# Antibody Fv substitutions at an Elongin-B site

An arginine on a strand of Elongin-B lies within reach of both chains of the starting antibody Fv, in a site that also holds acidic residues and exposed aromatic rings. All structures and changes in binding described here are computed, and none is measured.

Target sequence: MTQSYQDVFLMIRRHKTTIFTDAKESSTVFELKRIVEGILKRPPDEQRLYKDKQLLDEDGKTLGECGFTSQTARPQAPATVVLDLYS

Starting Fv: VH: EVQLQQSGGELAKPGASVKMSCKSSGYTFTYYRMHWAKQAAGAGLEWIGYINPRNGAAAYNAAFKGKATLAADKSSSTAYMAAAALTSEDSAVYYCARLSMSRMKYWGQGTTLTVSS VL: DVLMTQAPLTLPVSLGDQASISCRSSQAVEDMFGISFLEWYLQKPGQSPALLIYKASNRHSGVPDRFSGSGSGTDFTLKISRVEAEDLGVYYCFQNLNEIHTFGGGTKLEIK

This is the structural model for those sequences.
């Protein structure tokens, strides 16, 4: 059985805004913040990302290490990431 | 691997101006705010403010508005703090620091400013 | 700006003592989920400050378990269960909830 990286599908929520995106289980929290930056034009250092009310405070940690899996973060049932922005 | 290298100590007369530098390496300079703090002899740390190197936006502690000016040069990955109209109360060690919301904190070695009375 | 008040300003101890340092903020430093954006730093003599505690109660990597942080809202405490010589220095609380950040006034841990 070959090792593979799986896609995770995410719903990023801030107030009334919802962003749907995909990433890899091997993508880092920082790389996810860069995706958000491309969409909302806010740098990673102004972003707080939360999973299950817990701050994702390790930028180098992979999404898989944060508990996002292809089994639980599916296209029809994406995992929720809450976003908070400074300023 | 992340390093913040600050400029050398400064000796100034009252009324002069100073500009000190903080050169970063080991990370992408424009991704993180650069913070500055002051520590006078026998006193505690005071947060001065930060600058966002990407766009030059800055925020200041109210006590330092009008005293300190923060700047960044993307081409040299260098942040600057300037102060004018120096008095003996400005004598301190000044630190630059990457104090992002993440747990990864990095501090410069400090620049000592001495304003002779 | 959020005012951060530490007590005591000087804490004389003997090695092996327990130590307790308080930090109070003029307004809550919690986010929408109740997470406290409160950090503790130690500055040893001749050194730059070093992070000890983040989010009020989480030890930074490499920080011994004799250090513990607690508190929420506006009242926070750092405890050291058995003070060692390497623990001497000045302790600062620091809030970073919003755009303007604030250090506490510091607590100097020193030998009696």
């Amino acid at each position: 059985m070959t090792q593979s990286y799986q896609d995770v599908f995410l719903m990023i929520r801030r107030h009334k805004t919802t962003i749907f995106t995909d990433a890899k289980e091997s993508s880092t929290v920082f790389e996810l913040k860069r995706i958000v930056e491309g969409i909302l034009k806010r740098p990673p250092d102004e972003q707080r990302l939360y999973k299950d009310k817990q701050l994702l405070d390790e930028d180098g940690k992979t999404l898989g290490e944060c508990g996002f899996t292809s089994q639980t973060a599916r296209p029809q049932a994406p995992a929720t990431v809450v976003l908070d922005l400074y300023s | 691997e992340v390093q913040l290298q600050q400029s050398g100590g400064e000796l100034a007369k009252p009324g002069a101006s100073v500009k000190m530098s903080c050169k970063s390496s080991g990370y992408t300079f424009t991704y993180y705010r650069m913070h500055w703090a002051k520590q006078a002899a026998g006193a505690g740390l005071e947060w001065i403010g930060y600058i966002n190197p990407r766009n030059g936006a800055a925020a200041y502690n109210a006590a330092f508005k009008g005293k300190a000016t923060l700047a960044a040069d993307k081409s040299s990955s260098t942040a600057y703090m300037a102060a004018a109209a120096l008095t003996s109360e400005d004598s301190a060690v000044y630190y630059c620091a990457r104090l992002s919301m993440s747990r990864m904190k990095y501090w410069g070695q400090g620049t000592t400013l001495t304003v002779s009375s | 700006d959020v005012l951060m008040t530490q007590a005591p300003l000087t804490l004389p101890v003997s090695l092996g003592d327990q130590a307790s340092i308080s930090c109070r903020s003029s307004q809550a430093v919690e986010d929408m989920f109740g997470i406290s954006f409160l950090e503790w730093y130690l500055q040893k003599p001749g050194q730059s400050p070093a992070l000890l505690i983040y989010k009020a109660s989480n030890r930074h990597s490499g920080v011994p378990d004799r250090f513990s942080g607690s508190g929420s809202g506006t009242d926070f405490t750092l405890k050291i269960s058995r003070v060692e010589a390497e623990d001497l220095g000045v302790y600062y609380c620091f809030q970073n909830l919003n755009e303007i950040h604030t250090f506490g006034g510091g607590t100097k841990l020193e030998i009696k």

Binder residues carry HC (heavy chain) or LC (light chain), and residues without a prefix belong to the target. Numbering is sequential along each chain and follows no antibody scheme. The baseline is the best design so far.

Step 1. HC Y31D is paired with HC M101S. In CDR-H1, HC Tyr31 lies against Phe30 and Arg34 and hydrogen-bonds to the latter; in CDR-H3, HC Met101 contacts Glu46, Arg48 and Tyr86. The upshot is better predicted binding, and this variant becomes the baseline. HC Asp31 keeps the Phe30 contact and forms a salt bridge with Arg34, while HC Ser101 only grazes the target. The charge pair may help, but neither substitution is tested alone.

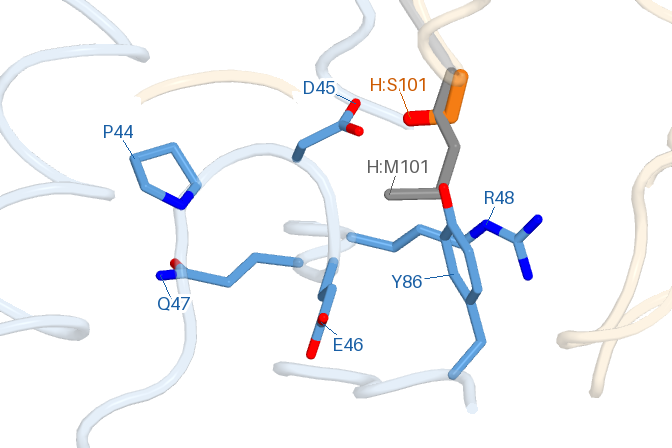
HC M101S near Glu46, Arg48 and Tyr86, with the old side chain gray, the new one orange and target residues blue. Each close-up shows one of several predicted models, with close polar atoms joined by dashes; a bond that most other predictions lack is treated as absent in the text.

Step 2. LC F33H is paired with LC L97V. LC Phe33 (CDR-L1) touches Tyr50, Lys53 and Val82, and the backbone of LC Leu97 (CDR-L3) hydrogen-bonds to Arg48. The pair is flagged as roughly neutral for predicted affinity, so the baseline stays. The histidine loses Val82 but keeps its other partners. The valine retains the Arg48 bond, probably because that bond uses only the main chain.

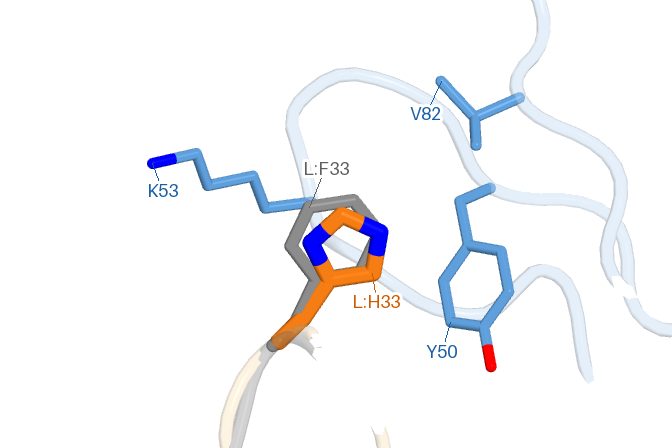
LC F33H beside Tyr50, Lys53 and Val82.

Step 3. HC S101I comes with LC I35F. HC Ser101 brushes Asp45, Gln47, Arg48 and Tyr86, while LC Ile35 (CDR-L1) rests on Tyr50. Modelled in complex with the target, the variant appears to bind more weakly. HC Ile101 meets Arg48 and LC Phe35 adds Lys53 and Gln54, but the backbone bond from LC Asn96 to Arg48 disappears. The extra bulk may disturb the fit.

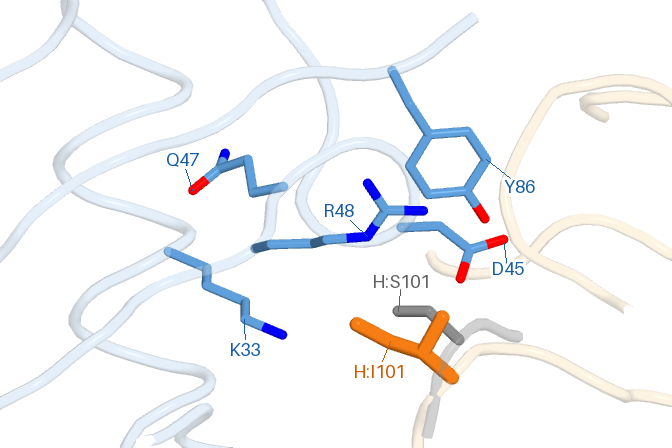
HC S101I among Asp45, Gln47, Arg48 and Tyr86.

Step 4. HC N52R and HC S102H replace residues with marginal contacts: HC Asn52 (CDR-H2) with Pro43 and Glu46, and HC Ser102 (CDR-H3) with Asp57. Swapping them in is expected to give a stronger binder, and both are carried forward. HC Arg52 forms salt bridges with Asp45 and Glu46. HC His102 hydrogen-bonds to Lys33 and lies against Arg48, Leu55 and Asp57, and nearby HC Lys105 pairs with Glu58. Both longer side chains seem to reach partners that the short ones cannot.

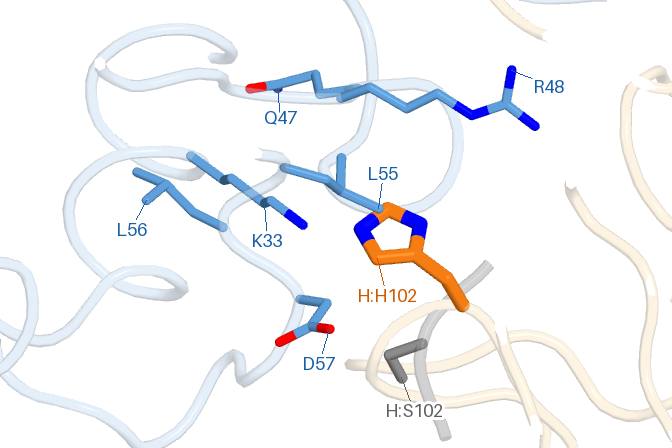
HC S102H with Lys33, Arg48, Leu55 and Asp57.

Step 5. HC R103L accompanies LC L97F. HC Arg103 (CDR-H3) bonds to the Asp57 backbone and pairs with Glu58, while LC Leu97 holds Arg48 through its backbone. The substitutions greatly weaken predicted binding. LC Phe97 keeps its bond, but HC Leu103 merely rests on Glu58, and the HC Lys105 salt bridge also goes. Losing both charge pairs at Glu58 is the likely cost.

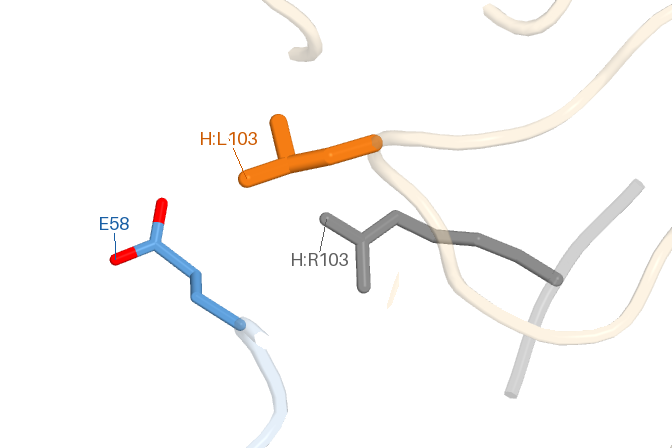
HC R103L beside Glu58, with the old binder laid onto the new pose.

Step 6. HC D31S is combined with HC R52Y. HC Asp31 pairs with Arg34, and HC Arg52 with Asp45 and Glu46. Against the baseline, computed binding is judged far worse. HC Ser31 keeps only Phe30, while HC Tyr52 touches Pro43 and hydrogen-bonds to Glu37. These neutral contacts apparently cannot replace the salt bridges, even though HC Arg33 picks up Glu46.

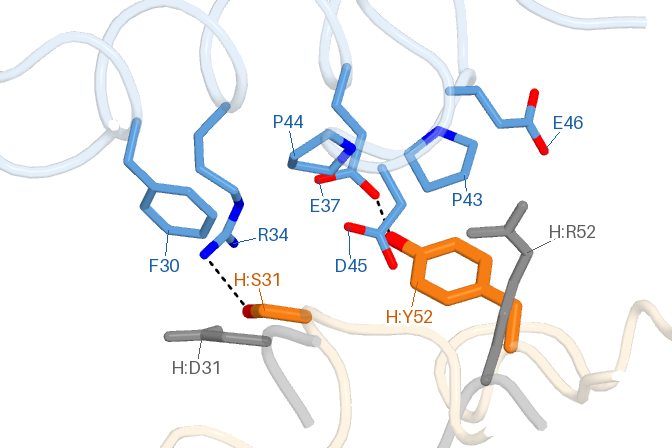
HC R52Y and HC D31S with Phe30, Arg34, Glu37, Pro43, Asp45 and Glu46.

Step 7. HC D31Y comes with HC H102D. HC Asp31 engages Phe30 and Arg34, and HC His102 engages Lys33, Arg48, Leu55 and Asp57. The result is far worse predicted binding. The pose shifts, leaving HC Tyr31 on Gly60 and HC Asp102 scarcely reaching Asp57. Repulsion between those two aspartates may add to the loss of the Arg34 salt bridge.

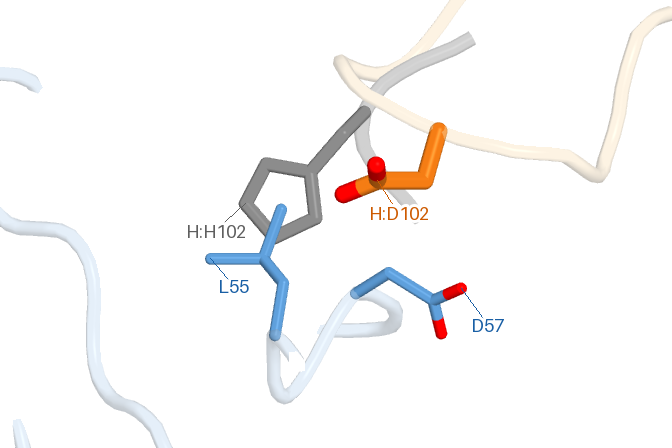
HC H102D near Leu55 and Asp57, with the old binder laid onto the new pose.

Step 8. HC R33A is paired with HC L99F. HC Arg33 (CDR-H1) touches Asp45 and hydrogen-bonds to Tyr86, while HC Leu99 (CDR-H3) has no stable contact. The pair is flagged for a large predicted affinity gain and enters the baseline. HC Phe99 now lies against Asp45, which HC Ala33 hardly reaches, and HC Ser101 gains a backbone bond to Asp59. Removing the long arginine may make room for the ring and let CDR-H3 settle.

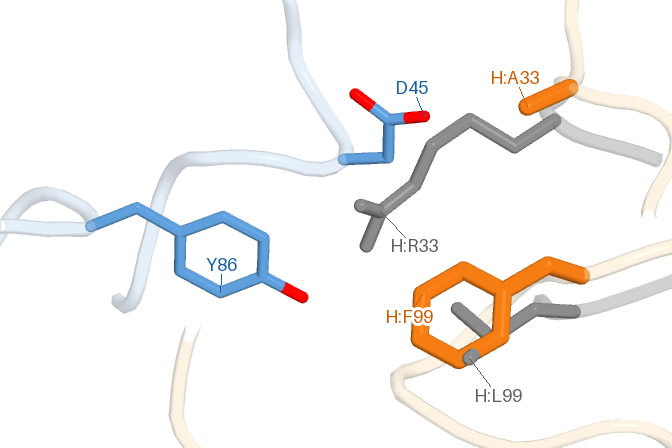
HC R33A and HC L99F beside Asp45 and Tyr86.

Step 9. LC F37G accompanies LC L97R. LC Phe37 (CDR-L1) covers Arg48 and Leu55, and the LC Leu97 backbone bonds to Arg48. In the modelled complex, the variant looks a much weaker binder. Those contacts vanish, although LC Arg97 pairs with Asp84 and LC Asp31 with Arg48. Added salt bridges seem a poor exchange for the ring and the backbone bond.

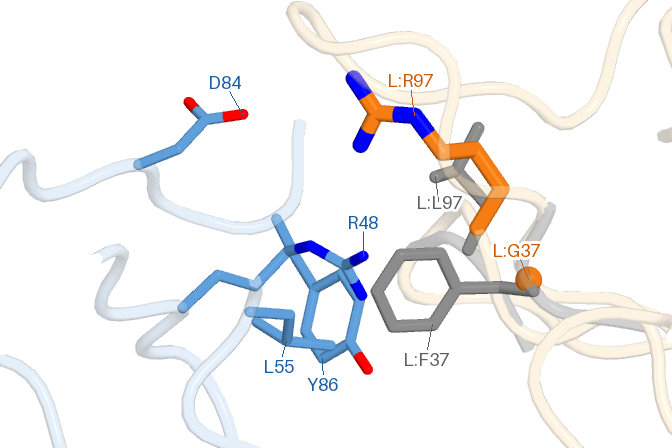
LC L97R and LC F37G with Arg48, Leu55, Asp84 and Tyr86.

Step 10. HC D31G and LC D31G are made together. HC Asp31 contacts Phe30 and Arg34, while LC Asp31 (CDR-L1) hydrogen-bonds to Tyr50. Introducing the glycines is expected to leave a weaker binder. HC Gly31 only skims its partners, and LC Gly31 has no lasting contact. The missing polar interactions probably matter, and glycine may also loosen the loops.

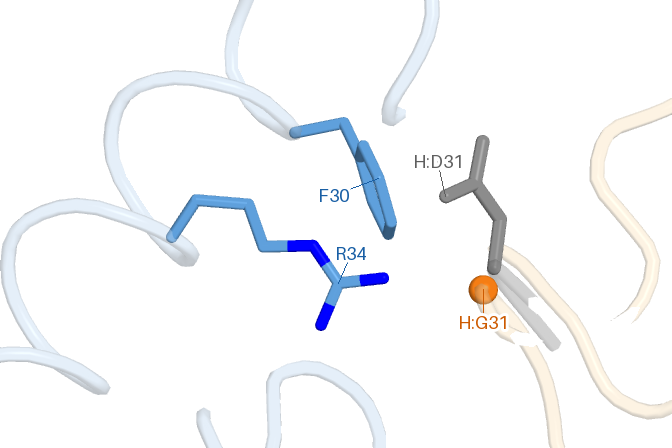
HC D31G beside Phe30 and Arg34.

Step 11. HC S100R comes with HC R103S, both in CDR-H3. HC Ser100 grazes Asp59, and HC Arg103 holds Asp57 and Glu58. The pair sharply weakens computed binding. HC Arg100 hardly reaches Asp59 and Gly60, HC Ser103 disengages, and neighbouring bonds to Lys33, Glu58 and Asp59 are lost. The placement of the positive charge appears to matter, since the loop's net charge is unchanged.

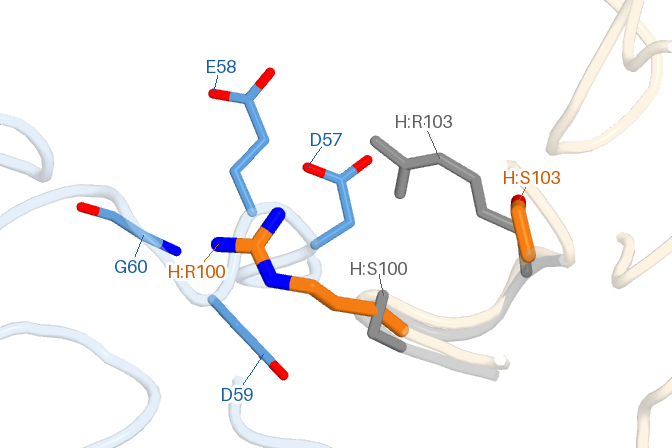
HC R103S and HC S100R along Asp57, Glu58, Asp59 and Gly60.

Step 12. HC R52I is combined with HC S101R. HC Arg52 touches Pro43 and bridges Asp45 and Glu46, while HC Ser101 hydrogen-bonds with Asp59. Compared with the baseline, predicted binding is rated far worse. The variant has no reliable modelled pose, so new contacts cannot explain the result. Removing the salt bridges and crowding the serine's position are both possible causes.

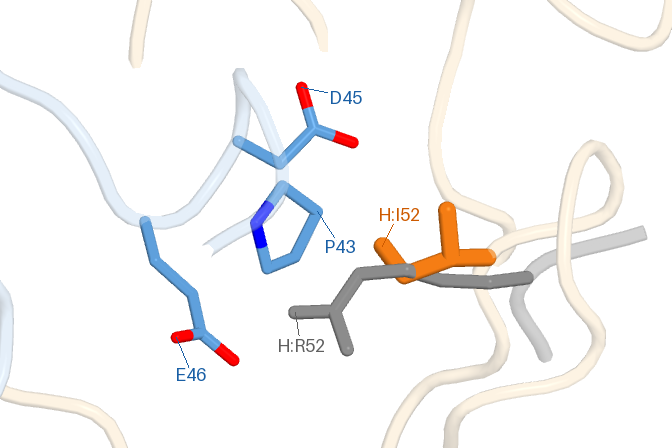
HC R52I with Pro43, Asp45 and Glu46.

Step 13. HC Y50Q accompanies LC L97M. HC Tyr50 (CDR-H2) lightly touches Glu46, and LC Leu97 makes its backbone bond to Arg48. On balance, the variant is predicted to bind worse. HC Gln50 brushes Asp45, and LC Met97 keeps the bond while adding packing against Arg48. Bonds from HC Ser101 to Asp59 and LC Asn98 to Ser87 are lost, so the cost may be indirect.

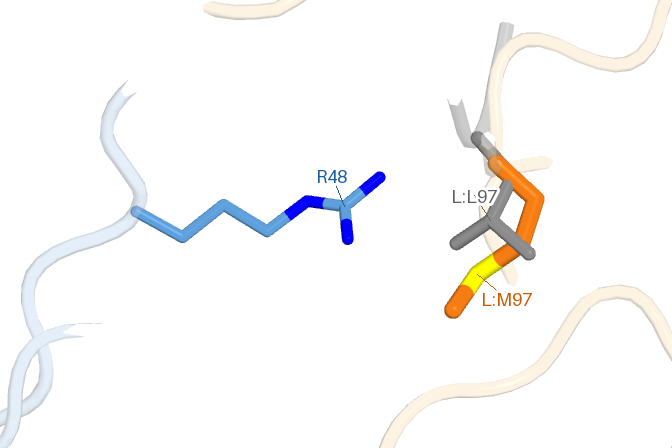
LC L97M beside Arg48.

Step 14. HC S100N is paired with LC I35V. HC Ser100 lies at the edge of Asp59, and LC Ile35 sits against Tyr50 and Leu55. The flag here is a large predicted affinity loss. HC Asn100 makes no stable contact, LC Val35 scarcely reaches either partner, and HC Ser101 loses its backbone bond to Asp59. Looser hydrophobic packing and a disturbed CDR-H3 could both contribute.

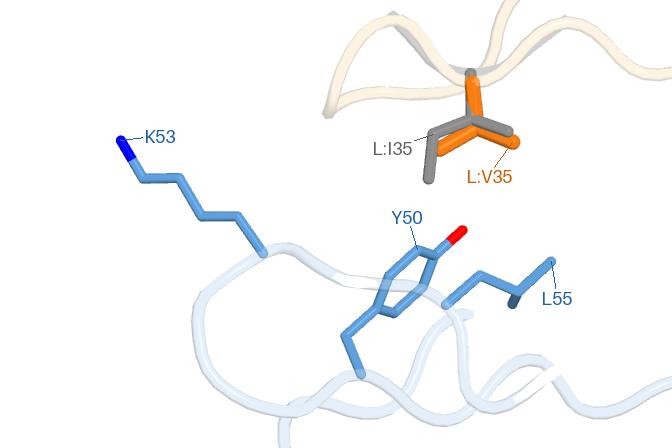
LC I35V near Tyr50, Lys53 and Leu55.

Step 15. HC H102L comes with LC N98E. HC His102 bonds to Lys33 and touches Arg48 and Asp57; LC Asn98 (CDR-L3) bonds to the backbone and side chain of Ser87. Modelled with the target, the variant seems a weaker binder. HC Leu102 contacts only Leu55, and LC Glu98 keeps only the side-chain bond. The lost hydrogen bonds are a plausible cause.

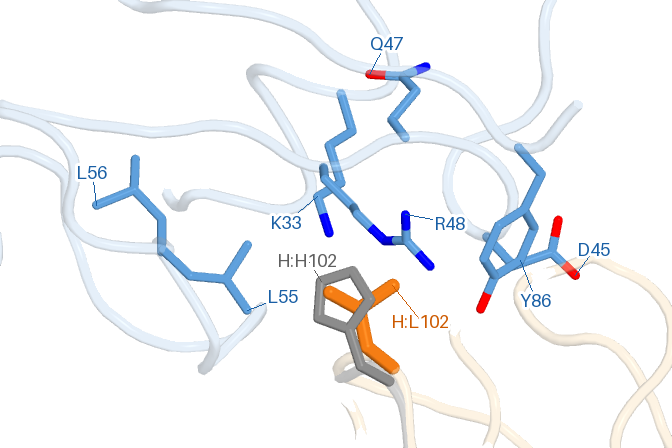
HC H102L among Lys33, Arg48, Leu55 and Tyr86.

Step 16. HC R103H is combined with LC F37E. HC Arg103 engages Asp57 and Glu58, and LC Phe37 covers Arg48 and Leu55. The exchange is expected to leave a far weaker binder. HC His103 has no steady partner, and LC Glu37 pairs with Arg48 but gives up Leu55. HC His102 also leaves Lys33. As in step 9, a new salt bridge to Arg48 apparently fails to offset the losses.

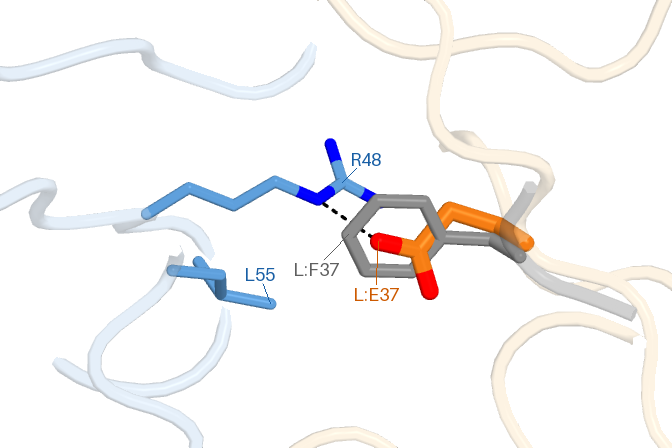
LC F37E beside Arg48 and Leu55.

Step 17. HC A33R and HC S101M restore two starting residues. HC Ala33 skims Asp45, and HC Ser101 bonds with Asp59. Together the substitutions greatly weaken predicted binding. HC Arg33 bonds to Asp45 and Tyr86, and HC Met101 lies along Asp57 to Asp59, but HC Phe99 loses Asp45 and HC His102 loses its Lys33 bond. The long side chains may displace more useful contacts.

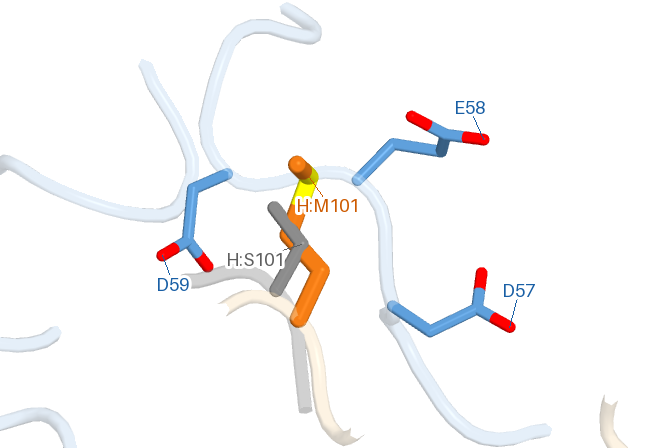
HC S101M along Asp57, Glu58 and Asp59.

Step 18. HC A33R is paired with HC H102L. HC Ala33 grazes Asp45, while HC His102 contacts Lys33, Arg48 and Asp57. Set against the baseline, computed binding is judged far worse. HC Leu102 touches Arg48 and Leu55 but cannot bond to Lys33. HC Arg33 again pairs with Asp45 as HC Phe99 loses it, suggesting that the two compete for space.

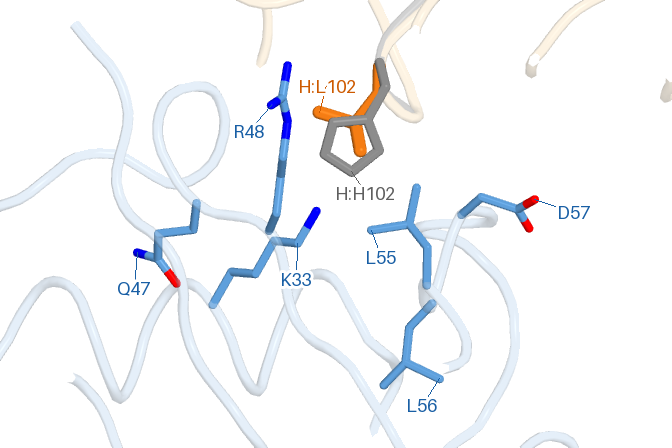
HC H102L with Lys33, Arg48, Leu55 and Asp57.

The best design overall is the baseline from step 8, which is predicted to bind far better than the start and has a confidently modelled interface. It carries HC Y31D, R33A, N52R, L99F, M101S and S102H, with the LC unchanged.

Final Fv: VH: EVQLQQSGGELAKPGASVKMSCKSSGYTFTDYAMHWAKQAAGAGLEWIGYIRPRNGAAAYNAAFKGKATLAADKSSSTAYMAAAALTSEDSAVYYCARFSSHRMKYWGQGTTLTVSS VL: DVLMTQAPLTLPVSLGDQASISCRSSQAVEDMFGISFLEWYLQKPGQSPALLIYKASNRHSGVPDRFSGSGSGTDFTLKISRVEAEDLGVYYCFQNLNEIHTFGGGTKLEIK

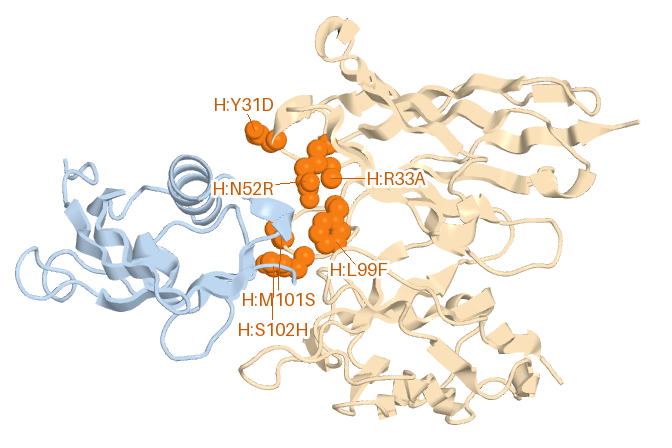
The whole final complex, with the target pale blue, the binder pale orange and side chains that differ from the start as orange spheres.

The predictions favor well-placed charges on the HC: HC Asp31 at Arg34, HC Arg52 at Asp45 and Glu46, and HC Arg103 and HC Lys105 at Glu58. They also favor small HC Ala33 together with aromatic HC Phe99 near Asp45, small polar HC Ser101 at Asp59, and HC His102 bonding to Lys33.

On the LC, they favor keeping hydrophobic LC Ile35 and LC Phe37 over Arg48, Tyr50 and Leu55, with hydrogen bonds from LC Asp31, LC Asn98 and the LC Leu97 backbone. Because the substitutions come in pairs, each single-position preference is an inference. The changes to avoid appear to be removing or relocating the HC charges, putting long side chains at HC 33 or HC 101, and trading LC packing for extra salt bridges.